Designing a minibinder for single-stranded DNA-binding protein from Nocardiaceae

Target sequence: MAEAPDPDRENPAAYEVLSERDFALLVKDPDSAVGRKIVLFGVVTQFDAATGTRQFRADTGPIQLESAYAYNQNTAVEARDAALVADVVEDDVVKMYVEVGGSVSYDTQIGGRTTVPGVIVNMIEIVD

Starting binder sequence: QKSNLTAKDLKNLIRILKNNLDKEDFIYLFESLEEAKEFFEELEEEVEEEEDFEEVLEKIGEKIEKLKKRYLPKRIKEGYEELMKKKQ

Modelled complex:
Amino acid sequence: MAEAPDPDRENPAAYEVLSERDFALLVKDPDSAVGRKIVLFGVVTQFDAATGTRQFRADTGPIQLESAYAYNQNTAVEARDAALVADVVEDDVVKMYVEVGGSVSYDTQIGGRTTVPGVIVNMIEIVD
Amino acid sequence: QKSNLTAKDLKNLIRILKNNLDKEDFIYLFESLEEAKEFFEELEEEVEEEEDFEEVLEKIGEKIEKLKKRYLPKRIKEGYEELMKKKQ
């Protein structure tokens, strides 16, 4: 009720599939791409109590790769709704329909901070 | 000798190591977080200068062998094995 409706949020056709080059340009400055709807593929690298019930980390890319290890863009992911990711766990390979949320920074285990693109998942599927 | 290893491959493996180990793993492998940081900074610099990529992979392999004595995270194992295939 408080948020404006987005008729395209659950419409897969509204999500742009980026080339590797266009994705590289987007991730250089995610703040300039806030609100863009794109398709991402990736592997869930952390989804636990430290990240939360609908927040996780993934290594992503704009096209589906044969090897999950080859996804190389560290990405902070938040699901629009926890129910969307209730069955998602670490090491799952996923296809996601996301809105770009800008840059996200956090403290790392080795010490220091990292800044990565952040995205909001509106639709997700586990792929094999 | 020439390999199919690229700077991009090695940067990604270094990133995977840094992101898939906890503080206790870093201390086990390197004795301190500061020494762990120095190790990775040195490797990143070697990769950026396009120096001997096989040597960088060997240095990583030594840490992976030590890590196997406790627990080797799946993402690190798979990433390392893939690059070892490319080295050939």

All structures and binding changes here are computed predictions, not measurements.

1. If the binder's asparagine 19 changes to glutamine, aspartate 22 to histidine and arginine 75 to glutamine, is it predicted to hold the target more firmly? Yes, and this mutant becomes the running best. Asp22 only grazes target Gln109, whereas His22 hydrogen-bonds to target Asp48 and Glu90, acidic partners that would repel an aspartate. Gln75 trades arginine's salt bridge with target Asp59 for a hydrogen bond and still lies against target Val43 and Tyr69. Position 19 stays in light contact with target Asn74. No single replacement can take the credit.

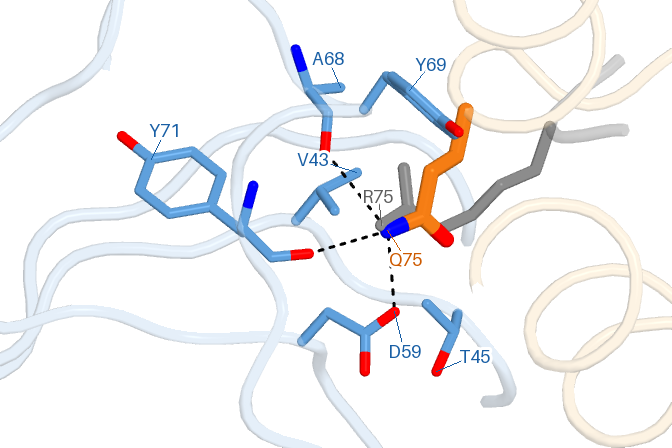
Arginine 75 to glutamine near target Val43, Asp59, Ala68 and Tyr69, with the old side chain gray, the new one orange and target residues blue. These views use one predicted model apiece and draw its polar contacts as dashes; the text follows the consensus of the predictions, so the two can differ.

2. With arginine 15 to histidine, leucine 21 to glutamate and leucine 83 to alanine, is predicted binding better or worse than for the running best? Far worse, with no reliable bound structure. Binder Arg15 forms a salt bridge with target Asp59, Leu21 brushes target Gln109, and Leu83 rests on target Tyr69. Losing charge pairing or nonpolar contact could matter, but the effects cannot be separated.

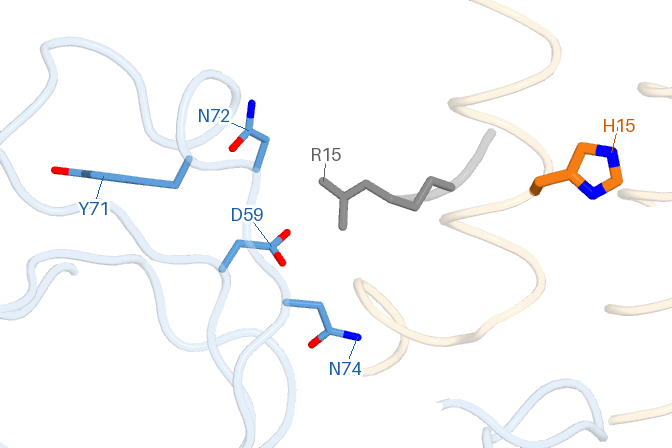
Arginine 15 to histidine, overlaid on the earlier pose near target Asp59 and Asn72.

3. Is the glutamine 75 to methionine mutant expected to bind worse? Yes, far worse, and its position on the target is uncertain. The binder's Gln75 hydrogen-bonds to target Asp59 and to the backbone of target Ala68 and Tyr71. Methionine is similar in size but cannot donate a side-chain hydrogen bond, which suggests that filling the space is not enough.

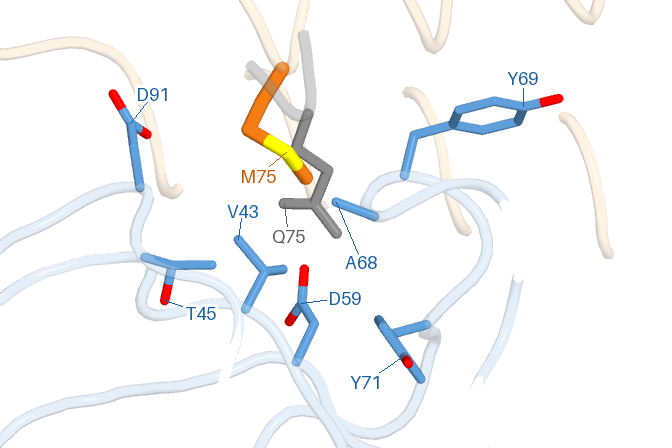
Glutamine 75 to methionine near target Val43, Asp59, Ala68 and Tyr69.

4. Does changing phenylalanine 40 to methionine give a firmer predicted hold? No, it is about as firm as before, and the running best keeps phenylalanine. The binder's Phe40 sits against target Ile110, which Met40 hardly reaches. Close contact from this position seems to add little.

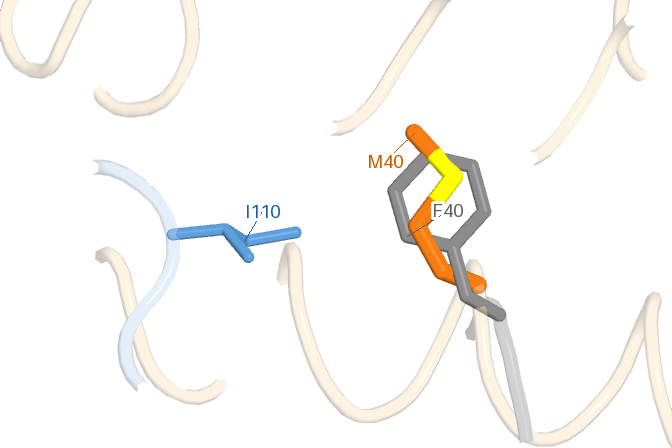
Phenylalanine 40 to methionine beside target Ile110.

5. Do lysine 23 to valine, lysine 74 to tyrosine and glycine 79 to glutamate make predicted binding better or worse? Far worse, and no credible complex emerges. In the running best, Lys23 and Lys74 make backbone hydrogen bonds to target Gln109 and Asp91, respectively, and Gly79 skims target Tyr69. Removing two positive charges and adding a negative one may suit this acidic target poorly, though the responsible replacement is unclear.

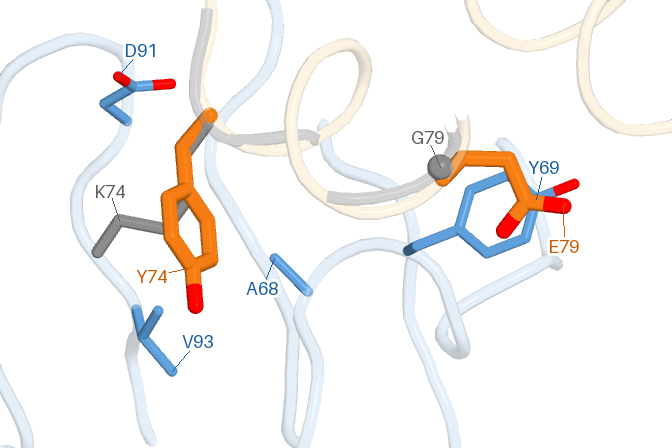
Lysine 74 to tyrosine and glycine 79 to glutamate, overlaid on the earlier pose near target Ala68, Tyr69 and Asp91.

6. Is the leucine 13 to phenylalanine mutant predicted to bind worse? No, better, and it becomes the running best. The binder's Leu13 scarcely meets target Tyr69, while the larger aromatic Phe13 packs against it, a likely source of the gain. Binder Asn12 also gains a hydrogen bond to that tyrosine, and binder Gln19 gains one to target Asp59. Some contacts are lost, including binder Arg15's salt bridge with Asp59.

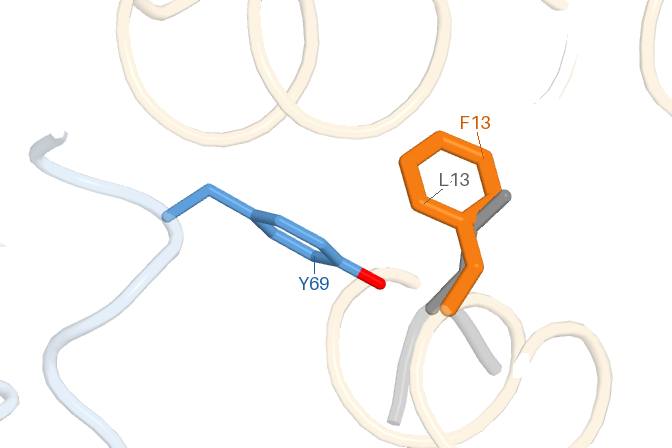
Leucine 13 to phenylalanine beside target Tyr69.

7. Would lysine 23 to glutamate tighten the modelled grip? No, it loosens it, so lysine stays. The binder's Lys23 makes a backbone hydrogen bond to target Gln109, but Glu23 is only just in contact. Binder Gln19 also loses its bond to target Asp59. Since glutamate has the same backbone, the reversed charge may act indirectly by shifting the binder.

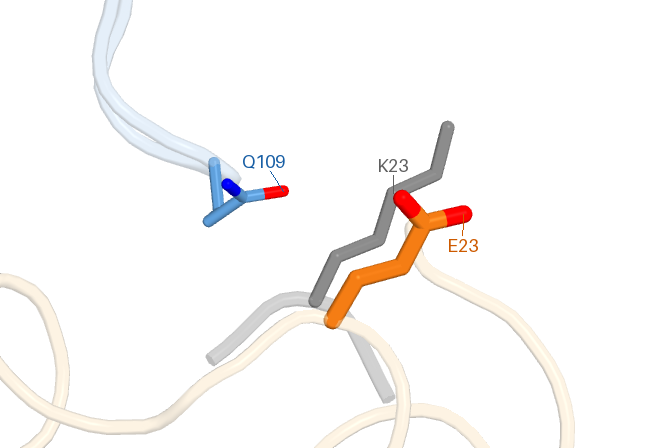
Lysine 23 to glutamate beside target Gln109.

8. Does lysine 74 to tyrosine alone leave predicted binding better or worse than in the running best? Far worse, with no dependable placement on the target. The binder's Lys74 lies against target Ala68, bonds through its backbone to target Asp91 and now forms a salt bridge with target Asp128. A neutral, bulky ring cannot keep that charge pair and may fit poorly. This replacement could also account for mutant 5.

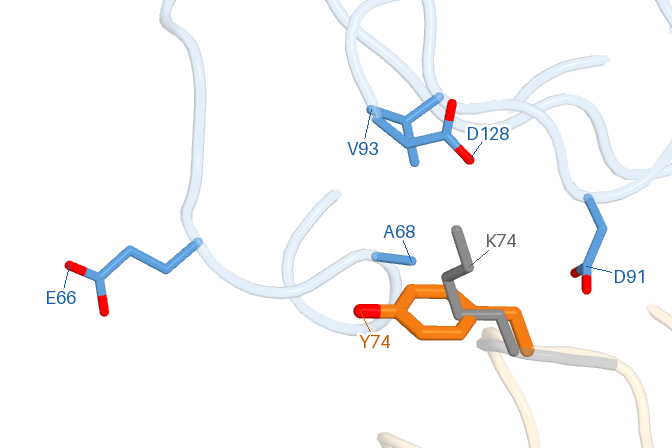
Lysine 74 to tyrosine, overlaid on the earlier pose near target Ala68, Asp91 and Asp128.

9. Is a mutant with asparagine 20 to tyrosine, glycine 79 to alanine and glutamate 82 to glutamine expected to bind worse? Yes, far worse, and its binding mode is unresolved. The binder's Asn20 sits on target Thr45 and hydrogen-bonds to target Asp59, while Gly79 grazes and Glu82 packs against target Tyr69. A tyrosine may be too large for asparagine's place, but the other replacements could contribute.

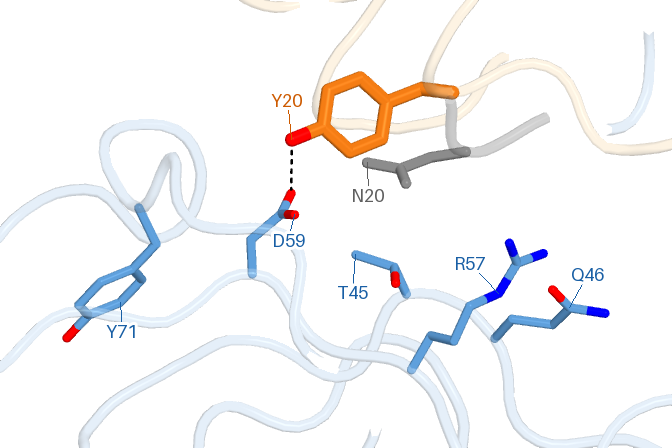
Asparagine 20 to tyrosine near target Thr45, Arg57 and Asp59.

10. With asparagine 20 to leucine, glutamine 75 to asparagine and glutamate 78 to glutamine, is the predicted hold firmer? No, it is far weaker, without a trustworthy bound structure. Binder Asn20 and Gln75 both hydrogen-bond to target Asp59. Leucine's side chain cannot do so, and asparagine at 75 may be too short. Binder Glu78 bonds to target Ser67 and the backbone of target Ala68 and Tyr69, so several polar links are at risk together.

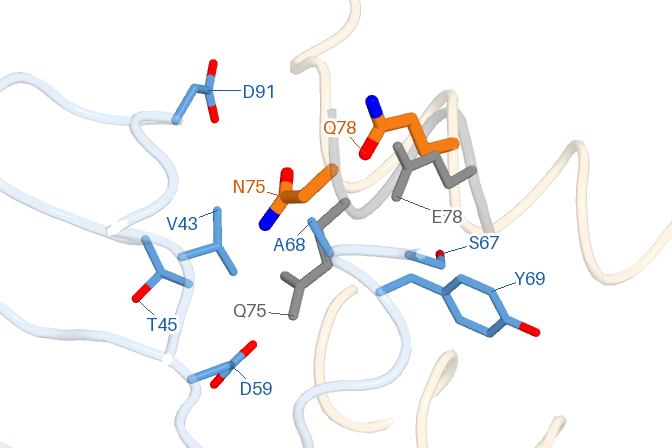
Glutamine 75 to asparagine and glutamate 78 to glutamine near target Asp59, Ser67, Ala68 and Tyr69.

11. Do arginine 15 to glutamine, lysine 74 to arginine and glycine 79 to threonine give better or worse computed binding? Far worse, and the binder cannot be placed with confidence. Its Arg15 now only brushes target Asn72, and arginine at 74 retains the charge that pairs with target Asp128. Added bulk at 74, or at 79 beside target Tyr69, might interfere, but the contacts do not settle the cause.

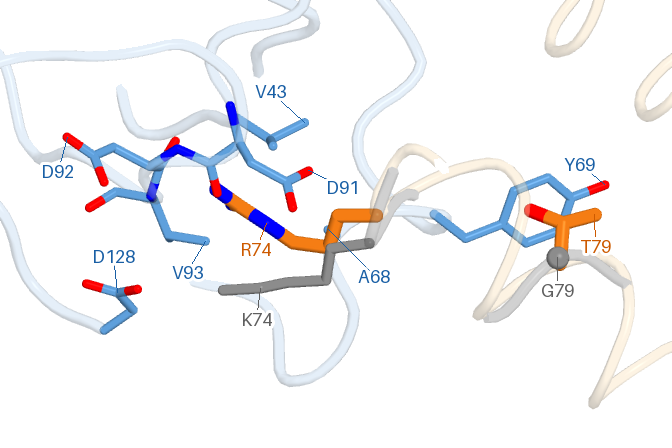
Lysine 74 to arginine and glycine 79 to threonine, overlaid on the earlier pose near target Tyr69, Asp91 and Asp128.

12. Is the asparagine 20 to isoleucine mutant predicted to bind worse? Yes, so asparagine stays. The binder's Ile20 still rests on target Thr45, but its nonpolar side chain loses the hydrogen bond to target Asp59. Binder Arg15 regains its salt bridge with Asp59, apparently without making up the loss.

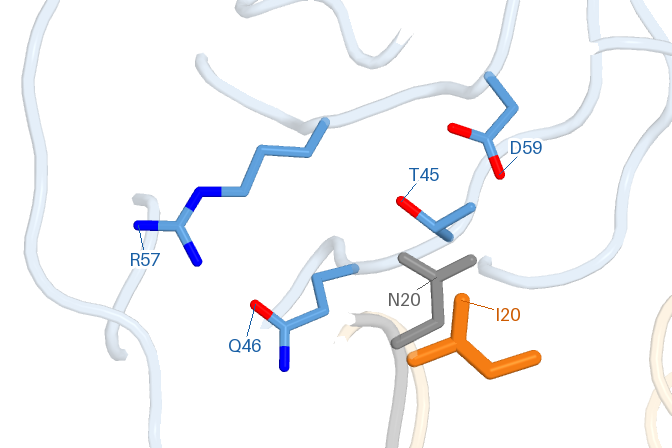
Asparagine 20 to isoleucine near target Thr45 and Asp59.

13. Would asparagine 20 to histidine strengthen the modelled hold? No, it weakens it greatly. The binder's His20 keeps the contact with target Thr45 but, although polar, makes no hydrogen bond to target Asp59. Binder Gln19 loses its bond to Asp59 too, turning to target Asn74 and Tyr106, and binder Asn12 loses its bond to target Tyr69. Shape and reach seem to matter as well as polarity.

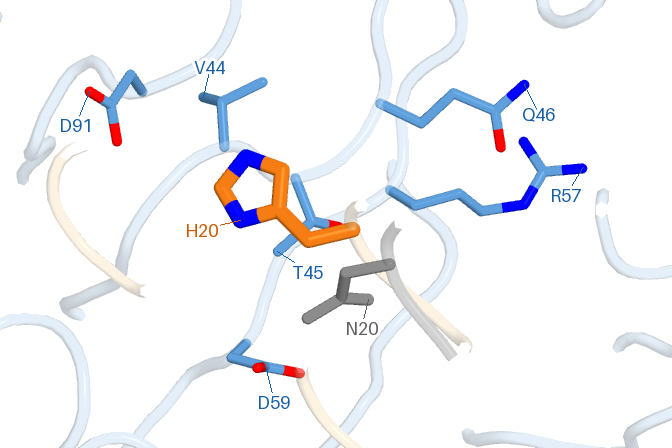
Asparagine 20 to histidine near target Thr45, Asp59 and Asp91.

14. Is the glutamate 82 to valine mutant expected to bind better or worse than the running best? Worse, and glutamate is kept. Both binder side chains lie against target Tyr69, so the direct contact does not explain the result. Binder Asn12 loses its hydrogen bond to that tyrosine, however. Valine is shorter and less suited to a helix, and may subtly alter the local fit.

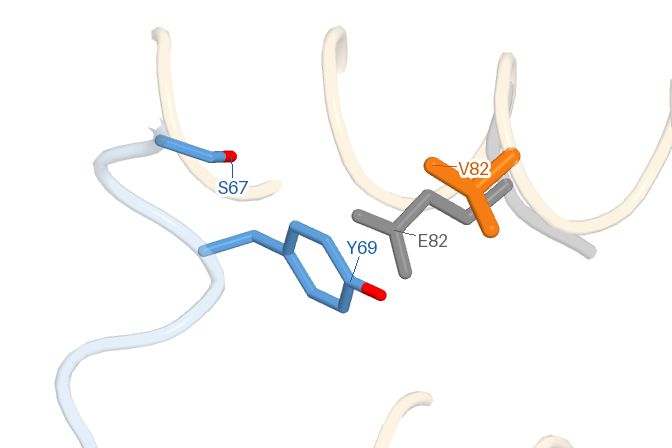
Glutamate 82 to valine near target Ser67 and Tyr69.

15. Is the asparagine 20 to arginine mutant predicted to bind worse? Yes, far worse. The binder's Arg20 still touches target Thr45, hydrogen-bonds to its backbone and forms salt bridges with target Glu90 and Asp91. Yet, like isoleucine and histidine, it gives up the bond to target Asp59, and binder Asn12's bond to target Tyr69 also goes. New charge pairs apparently cannot substitute for the compact asparagine's fit.

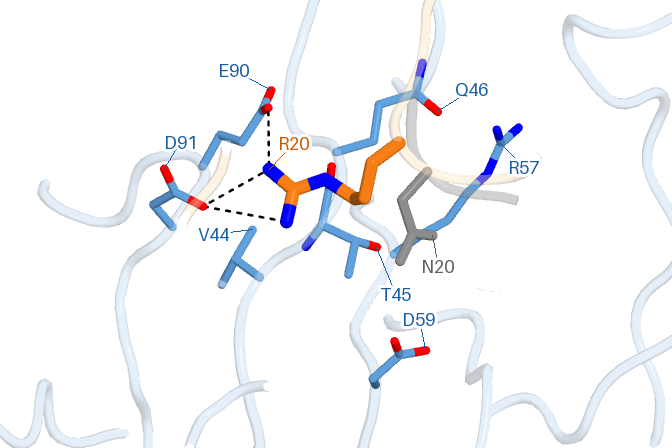
Asparagine 20 to arginine near target Thr45, Asp59, Glu90 and Asp91.

16. Would asparagine 12 to aspartate, phenylalanine 26 to glutamate and glutamate 78 to isoleucine give a firmer computed hold? No, a far weaker one, with no convincing bound arrangement. Binder Asn12 hydrogen-bonds to target Tyr69, and Phe26 covers target Gln109 and Ile110. Glutamate is a poor partner for that isoleucine, and Ile78 lacks the polar group to bond with target Ser67 and the neighboring backbone. Any of the replacements could be responsible.

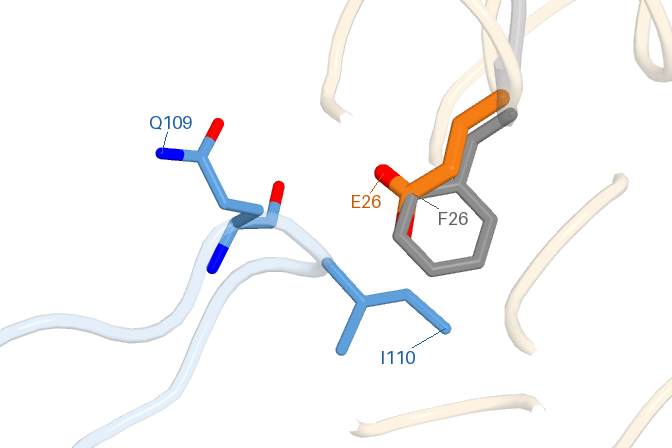
Phenylalanine 26 to glutamate, overlaid on the earlier pose near target Gln109 and Ile110.

17. With arginine 15 to tyrosine, glutamine 19 to asparagine and phenylalanine 26 to asparagine, is predicted binding better or worse? Far worse, and the modelled complex is unreliable. Binder Arg15 has little contact to lose, but Gln19 hydrogen-bonds to target Asp59 and touches target Asn74, which a shorter side chain may struggle to do. Asn26 also removes the aromatic surface facing target Ile110. These possible costs cannot be disentangled.

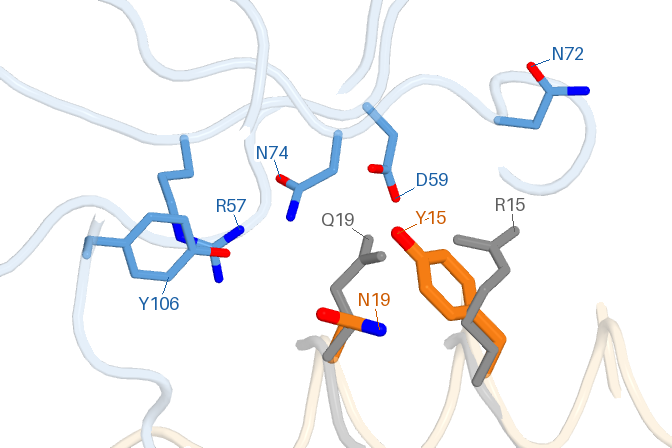
Glutamine 19 to asparagine and arginine 15 to tyrosine, overlaid on the earlier pose near target Asp59, Asn72 and Asn74.

18. Is the asparagine 12 to alanine mutant expected to bind worse? Yes, far worse, with no well-defined position on the target. Alanine cannot make the side-chain hydrogen bond that the binder's Asn12 can offer target Tyr69. That link may be important, although mutant 1 is predicted to improve without it.

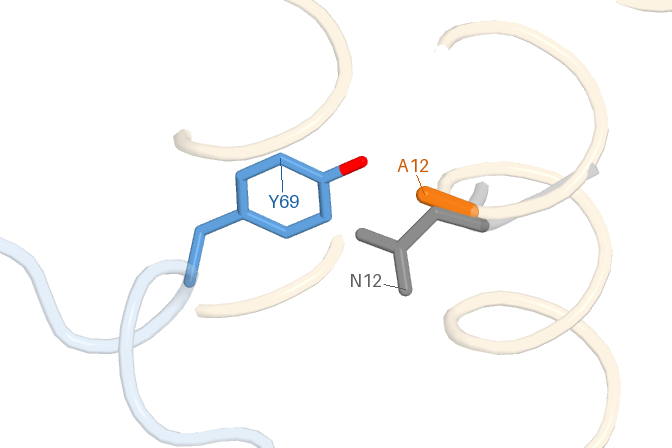
Asparagine 12 to alanine, overlaid on the earlier pose beside target Tyr69.

The best design overall is mutant 6, which carries leucine 13 to phenylalanine, asparagine 19 to glutamine, aspartate 22 to histidine and arginine 75 to glutamine. It is predicted to bind far better than the starting binder, with a confidently modelled interface.

Final binder sequence: QKSNLTAKDLKNFIRILKQNLHKEDFIYLFESLEEAKEFFEELEEEVEEEEDFEEVLEKIGEKIEKLKKRYLPKQIKEGYEELMKKKQ

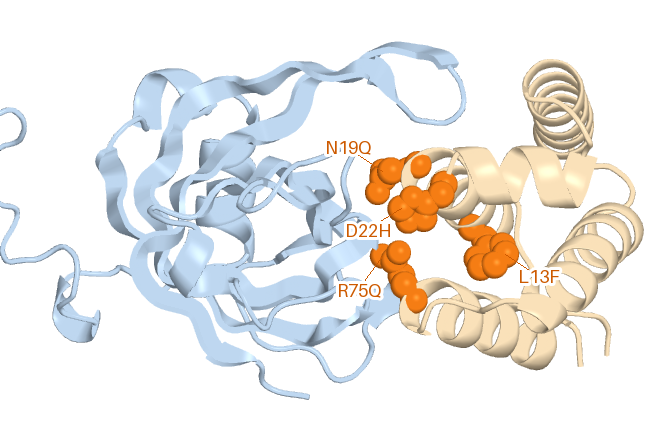
The whole final complex, with the target pale blue, the binder pale orange and side chains that differ from the start as orange spheres.

The predictions favor a binder that surrounds target Tyr69 and offers well-fitted hydrogen bonds to target Asp59. Around Tyr69, single replacements support an aromatic ring at binder position 13, asparagine at 12 and glutamate at 82, with Ile16 and Glu78 adding contacts. Around Asp59, they support the neutral amides of binder Asn20 and Gln75, which Gln19 joins. Lysine is favored at binder position 74, facing target Asp128, and at 23, beside target Gln109.

Binder His22 near target Asp48 and Glu90, and binder Phe26 on target Ile110, look chemically well matched, but neither is tested alone. Binder position 40 tolerates methionine. The predictions argue against nonpolar side chains at 12, 20, 75 and 82, larger ones at 20, tyrosine at 74 and a negative charge at 23. They also discourage trading the hydrogen bonds around target Asp59 and Tyr69 for extra salt bridges.